Interviewer: A lysine stands out at this site, a charged side chain beside a patch of leucines and valines. The target is the co-chaperone DjlA N-terminal domain-containing protein from Hyphomicrobiales: MSESIFERISAFLSEKNAVQRVAEDPALASELLLLLHVVVADGNQHPAEIAAFKEIAANNFGIPPEELPEVAEYLKDFGYETTTKQAANMLAEMAPERRLALLSDLMKIACSDHRLDRSETTMIQRIANTLGIKPEELHKVRQASSCG

The starting design is a 69-residue minibinder: SYEEELERIFEELGAAESAFRVGGESPATTLAELERLQARFRALAEVSPARDRLRHNMSLFDVVVRLSQ

In silico complex, binder last:
Amino acid sequence: MSESIFERISAFLSEKNAVQRVAEDPALASELLLLLHVVVADGNQHPAEIAAFKEIAANNFGIPPEELPEVAEYLKDFGYETTTKQAANMLAEMAPERRLALLSDLMKIACSDHRLDRSETTMIQRIANTLGIKPEELHKVRQASSCG
Amino acid sequence: SYEEELERIFEELGAAESAFRVGGESPATTLAELERLQARFRALAEVSPARDRLRHNMSLFDVVVRLSQ
């Protein structure tokens, strides 16, 4: 089988499944764990929030829906001893634009039913504070969301 | 006792996880079992770090099951 550079890169990406990519990258694992924490923030697993998490995982993190259950299972084990604050602290060295992108993703999940509840608001505020995101930046992200 | 019931719920959650992960149990049946465990969990009045850990584990497993549908 003759392979171009494009085909070799594609084969490499196919051989390194999503669980392996997440397991090898604690910052990526922490980003995804924070997204999951928003999904479970009020103790209810709302279908709209799960759908938003699936969309973000696929579009922003390259995790196909068929691999996402295994990724979530890994994140459950990874997060067994990792709090929301610990995960956010691991991301403190992220570039400012990545932090704002993460905040936008968190807000998109929280606002998937066009409302924010108190648990989600509190959690997102704590994450933003830990990431050094200013109140005006958080306000802009919220206004750009479906809650705004 | 509180500690005994908490420990039993942890054990039953582990069994539900094993039945789903290894035993091939359906998502619908697993979610029904989780609902029963959540009801017993809500009856626990006392607050403790172990209780908080159980809540997170149940919620995250619920997400895993829902993503598997």

How do they meet?

Designer: All structures and outcomes here are computed, not measured. The binder's third helix lies across the target, while its first offers Glu17 and Arg21 for salt bridges to that lysine, Lys76, and to Glu73.

Interviewer: Is binding lost with the binder mutations Glu17Leu, Arg21Met, Leu60Ala and Phe61Leu?

Designer: Yes, predicted binding declines sharply, leaving no reliable pose. The salt bridges become impossible, and side chains shrink against target Leu36, Val40 and Lys76. No single mutation can be blamed.

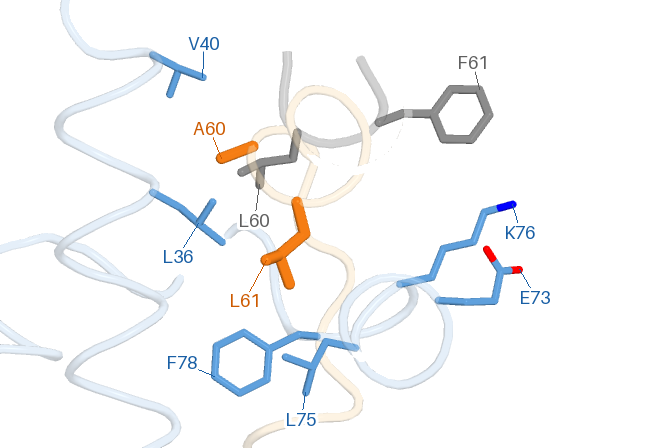
Leu60Ala and Phe61Leu near Leu36, Val40 and Lys76, with old side chains gray, new ones orange and target residues blue. Only one of the repeated predictions is pictured each time, with dashes for its possible hydrogen bonds; a bond that most other predictions lack is treated as absent in the text.

Interviewer: How does Leu60Lys affect recognition?

Designer: Predicted recognition suffers badly, and the binder's placement becomes uncertain. Leucine rests on target Leu36, Val40 and Lys76; lysine probably puts charge on a greasy surface, beside another positive charge.

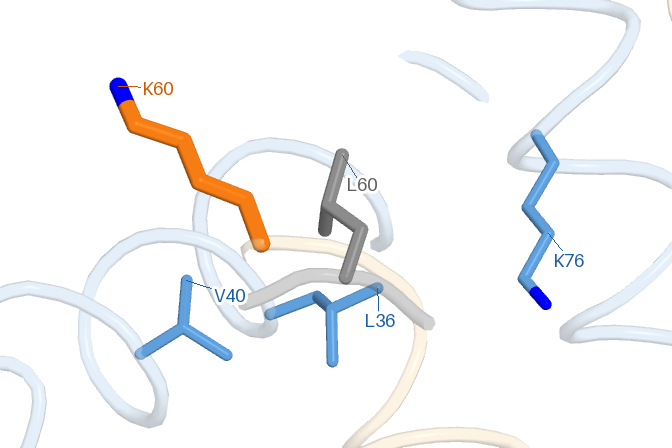
Leu60Lys with target Leu36, Val40 and Lys76.

Interviewer: Do Arg53Lys, Arg66Asn and Leu67Val improve binding?

Designer: No, predicted binding is much worse, without a dependable pose. The arginines lean on target Tyr80 and Ile50, and the leucine on Phe53, Lys54, Leu68 and Pro69. Each replacement is shorter, so lost reach is plausible.

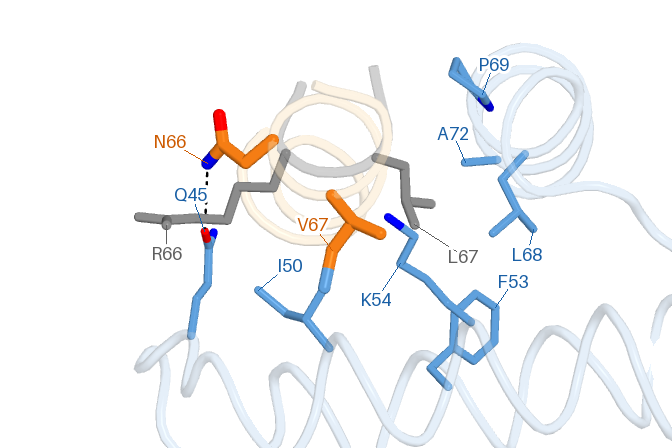
Leu67Val and Arg66Asn near target Ile50, Phe53 and Pro69.

Interviewer: Is the Phe61Asn variant stronger or weaker than the incumbent, the best design so far?

Designer: Far weaker in the prediction, with no settled pose. The ring lies against target Lys76, and a small polar amide probably cannot replace that surface.

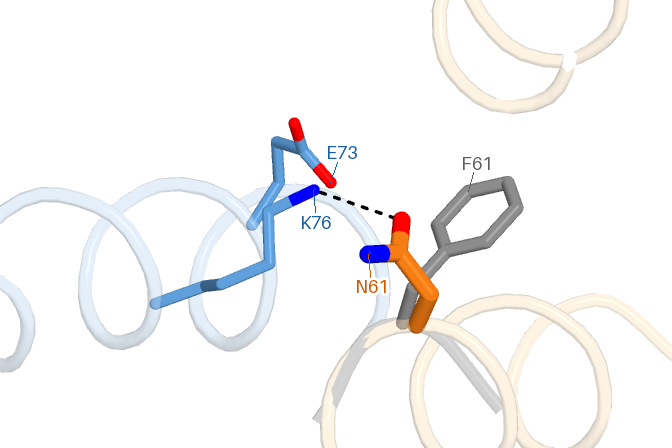
Phe61Asn with target Glu73 and Lys76.

Interviewer: Is binding lost with Glu17Gln, Gln38Ser and Phe61Asp?

Designer: Yes, modelled binding falls steeply and the pose is unresolved. Glu17 loses the charge that pairs with target Lys76, and Gln38, in the second helix, only grazes target Gln45. Removing the Phe61 ring might suffice, given the previous variant.

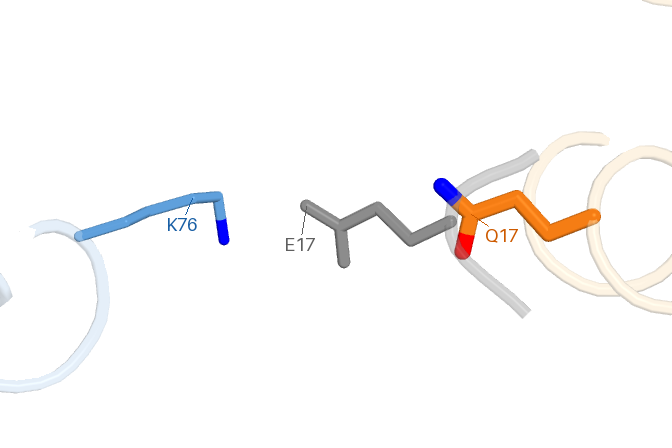
Glu17Gln beside target Lys76, overlaid on the incumbent's pose.

Interviewer: What does Leu60Phe do to recognition?

Designer: Predicted recognition improves greatly. Phenylalanine keeps target Leu36 and Lys76, leaves Val40, and reaches Leu33, His37 and Leu75, apparently filling this hydrophobic surface better. Binder His56 gains a hydrogen bond to the Lys76 backbone and contact with Gly79, while Phe61 stops packing against Lys76. This becomes the incumbent.

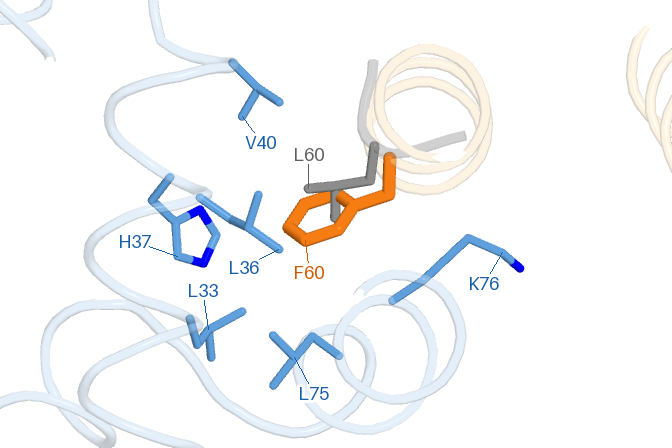
Leu60Phe among target Leu33, Leu36, His37, Leu75 and Lys76.

Interviewer: Does Asn57Asp improve binding?

Designer: No, it's predicted to be roughly neutral, so the incumbent stays. Asparagine skims target Lys76 and Tyr80; aspartate skims only Lys76, apparently too lightly for its charge to help.

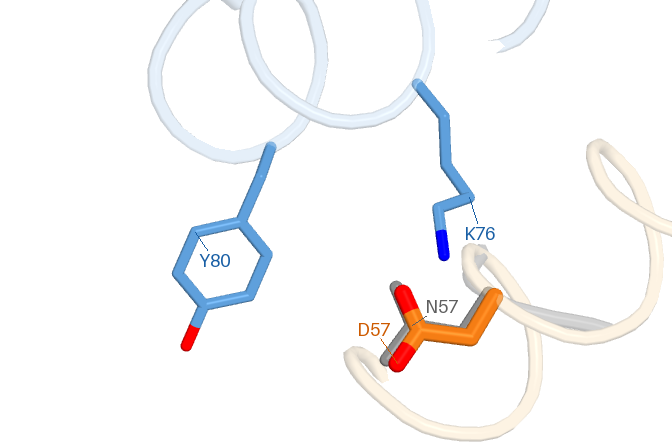
Asn57Asp with target Lys76 and Tyr80.

Interviewer: Is the variant with His56Leu, Phe60Leu, Asp62Asn and Leu67Phe stronger or weaker?

Designer: Much weaker, the prediction says, with no trustworthy placement. It reverses the gain at 60, removes the histidine that bonds to target Lys76, and adds bulk near target Phe53. Asp62 only brushes target Gln45. Their effects can't be separated.

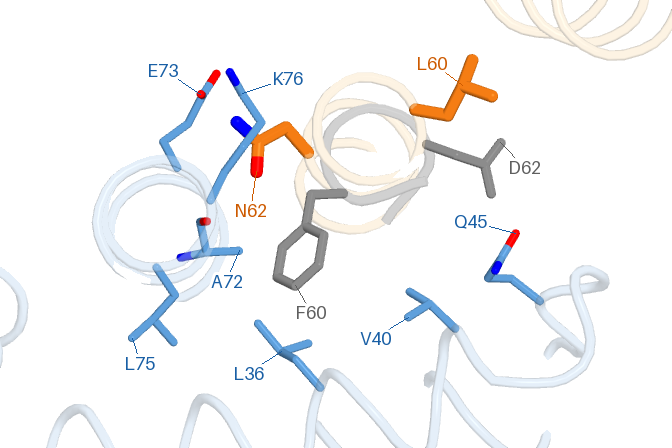
Phe60Leu and Asp62Asn near target Leu36, Gln45 and Lys76, overlaid on the incumbent's pose.

Interviewer: Is binding lost with Arg53Phe, His56Tyr, Val63Leu and Ser68Trp?

Designer: Yes, computed binding declines heavily, despite new contacts. Tyr56 adds a hydrogen bond to the target's Tyr80 backbone, Leu63 trades Gln45 for Val40, and Trp68 meets Pro69. But position 53 loses its hydrogen bond to Tyr80, and Phe60 leaves Leu33 and Leu75. The added bulk may unseat that ring.

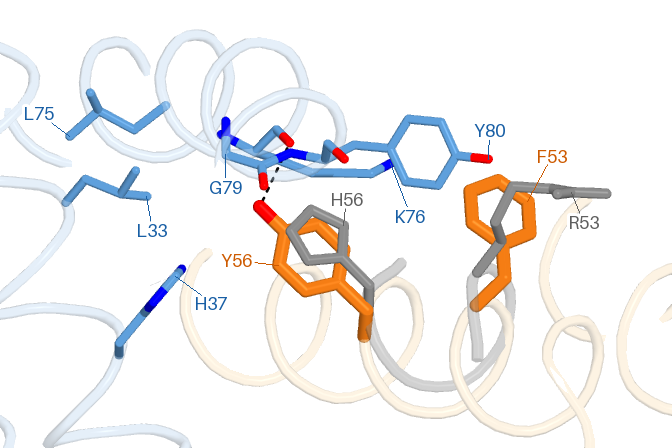
His56Tyr and Arg53Phe near target Lys76, Gly79 and Tyr80.

Interviewer: How does Leu67Ala affect recognition?

Designer: Modelled recognition suffers severely, and no convincing pose remains. A methyl group presumably cannot span target Phe53, Lys54, Leu68 and Pro69 as leucine does.

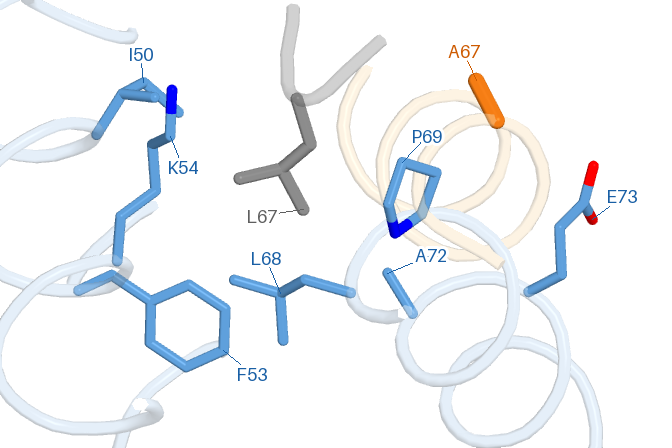
Leu67Ala near target Phe53, Lys54, Leu68 and Pro69, overlaid on the incumbent's pose.

Interviewer: Do Asn57Asp, Ser59Asp, Asp62Ser and Val63Ile improve binding?

Designer: Yes, predicted binding improves, and all are carried forward. Ile63 shifts from target Gln45 and Ile50 onto hydrophobic Leu36, Val39 and Val40. Asp57 hydrogen-bonds to Tyr80 and Ser62 to Gln45, while Asp59 stays against Val40. Binder Arg55 now bonds to the backbone of Val40 and Ala41, and Arg66 to that of Gln45, though Phe60 leaves His37. The credit belongs to the group.

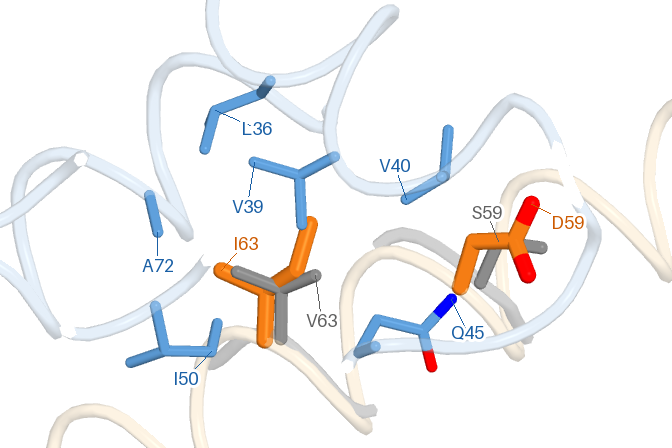
Val63Ile and Ser59Asp near target Leu36, Val39, Val40 and Gln45.

Interviewer: Is the Arg21Leu variant stronger or weaker?

Designer: Weaker, by prediction. Arginine's salt bridge to target Glu73 gives way to a faint touch, and binder Arg55 loses its bond to Ala41. The bridge seems to outweigh any repulsion from nearby Lys76.

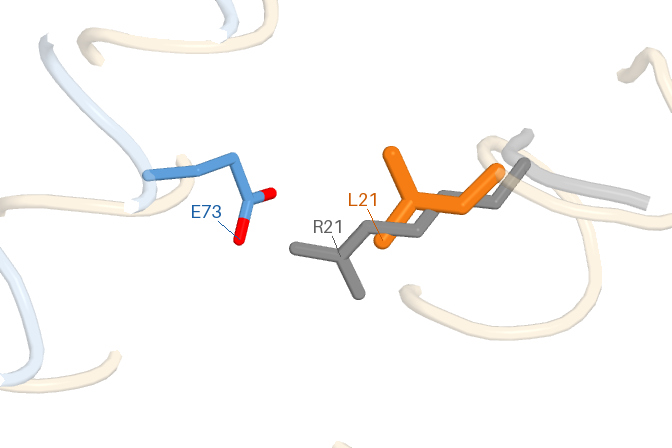
Arg21Leu with target Glu73.

Interviewer: Is binding lost with Ala32Arg, Asp59Leu, Ile63Val and Val64Ile?

Designer: Yes, expected binding drops sharply, with no clear pose. Ala32 has no lasting target contact, Asp59 touches Val40, and Val64 touches Ala72 and Glu73. Trimming Ile63 could loosen its fit against Leu36, Val39 and Val40, but earlier incumbents tolerate valine, so the cause is unclear.

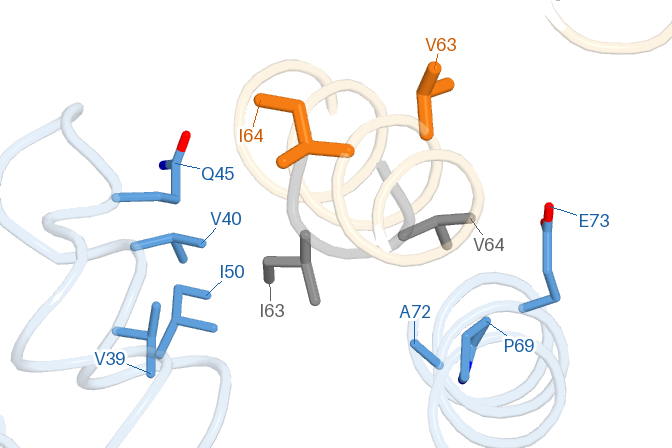
Val64Ile and Ile63Val near target Val39, Val40, Ala72 and Glu73, overlaid on the incumbent's pose.

Interviewer: What does Ile63Lys do to recognition?

Designer: Predicted recognition suffers greatly. Lysine hydrogen-bonds to the backbone of target Leu36 and Val39 and trades Val40 for Ala41. Despite some gains elsewhere, binder Arg55 and Asp57 lose their hydrogen bonds. Burying a charge here probably costs more than it returns.

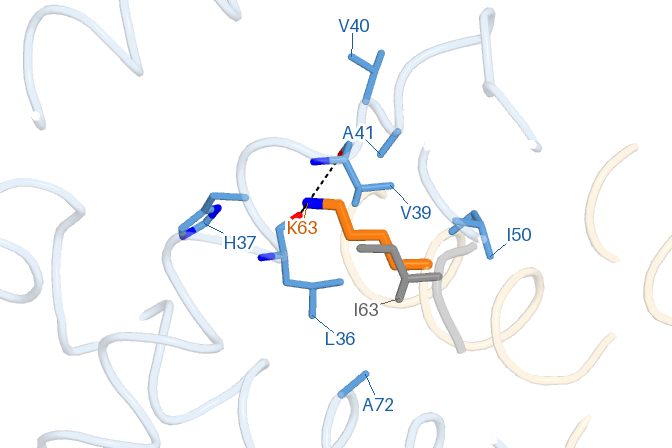
Ile63Lys among target Leu36, Val39, Val40 and Ala41.

Interviewer: Does Gln69Asp improve binding?

Designer: No, it's roughly neutral in the prediction and isn't kept. The binder's terminal glutamine makes no persistent contact, and aspartate merely grazes target Lys54.

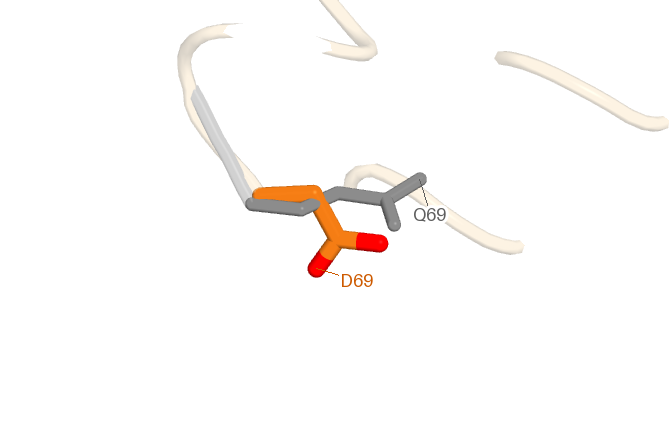
Gln69Asp, with no target residue close enough to draw.

Interviewer: Is the variant with Arg53Ile, Val64Ile and Arg66Gln stronger or weaker?

Designer: A stronger predicted binder, and the new incumbent. Position 53 gives up target Tyr80, Ile64 keeps Ala72 and Glu73, and Gln66 retains Ile50 and the hydrogen bond to the Gln45 backbone. Binder Ile63 now reaches Ile50 too. Snugger packing may help, but no mutation is isolated.

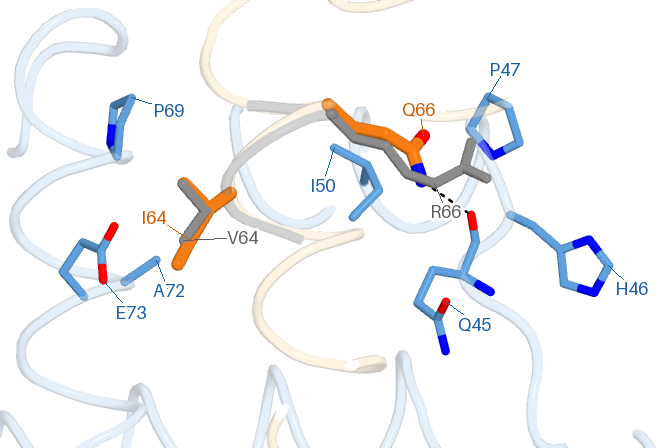
Arg66Gln and Val64Ile near target Gln45, Ile50, Ala72 and Glu73.

Interviewer: Is binding lost with Asp59Leu, Ile63Val and Gln66Arg?

Designer: Yes, predicted binding declines steeply, and the pose is uncertain. Leucine cannot make Asp59's side-chain hydrogen bond to target Gln45, and valine offers less hydrophobic surface. Arg66 serves in earlier incumbents, so suspicion falls on Asp59Leu and Ile63Val, now paired twice in poor variants.

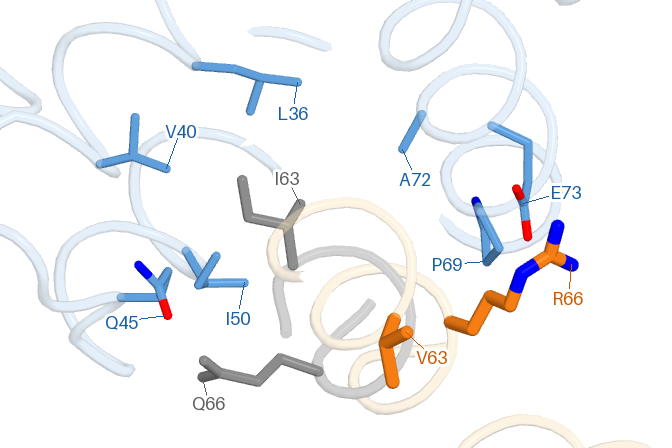
Gln66Arg and Ile63Val near target Val40, Gln45 and Ile50, overlaid on the incumbent's pose.

Interviewer: Which design is best overall?

Designer: The incumbent carrying Arg53Ile, Asn57Asp, Ser59Asp, Leu60Phe, Asp62Ser, Val63Ile, Val64Ile and Arg66Gln, predicted to bind far better than the start: SYEEELERIFEELGAAESAFRVGGESPATTLAELERLQARFRALAEVSPARDILRHDMDFFSIIVQLSQ

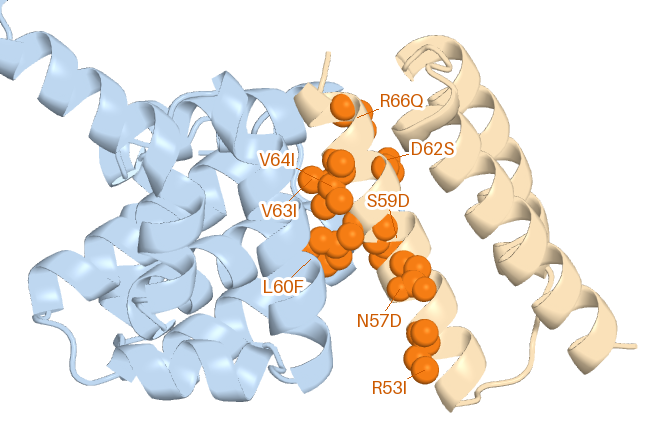
The final complex, target pale blue and binder pale orange, with side chains that differ from the start as orange spheres.

Interviewer: What does this target want from a binder?

Designer: The predictions favor a hydrophobic stripe along the third helix: phenylalanine at 60 against target Leu36, Leu75 and Lys76, isoleucine at 63 against Val39, Val40 and Ile50, and leucine at 67 against Phe53, Leu68 and Pro69. Around it, they favor Arg21 paired with target Glu73. Hydrogen bonds from binder His56 to Lys76, Asp57 to Tyr80, and Asp59, Ser62 and Gln66 to Gln45 accompany the best design, though their individual worth is unproven. They disfavor lysine at 60 or 63, shrinking Leu67, and swapping Phe61 for a small polar residue, at least in the starting design.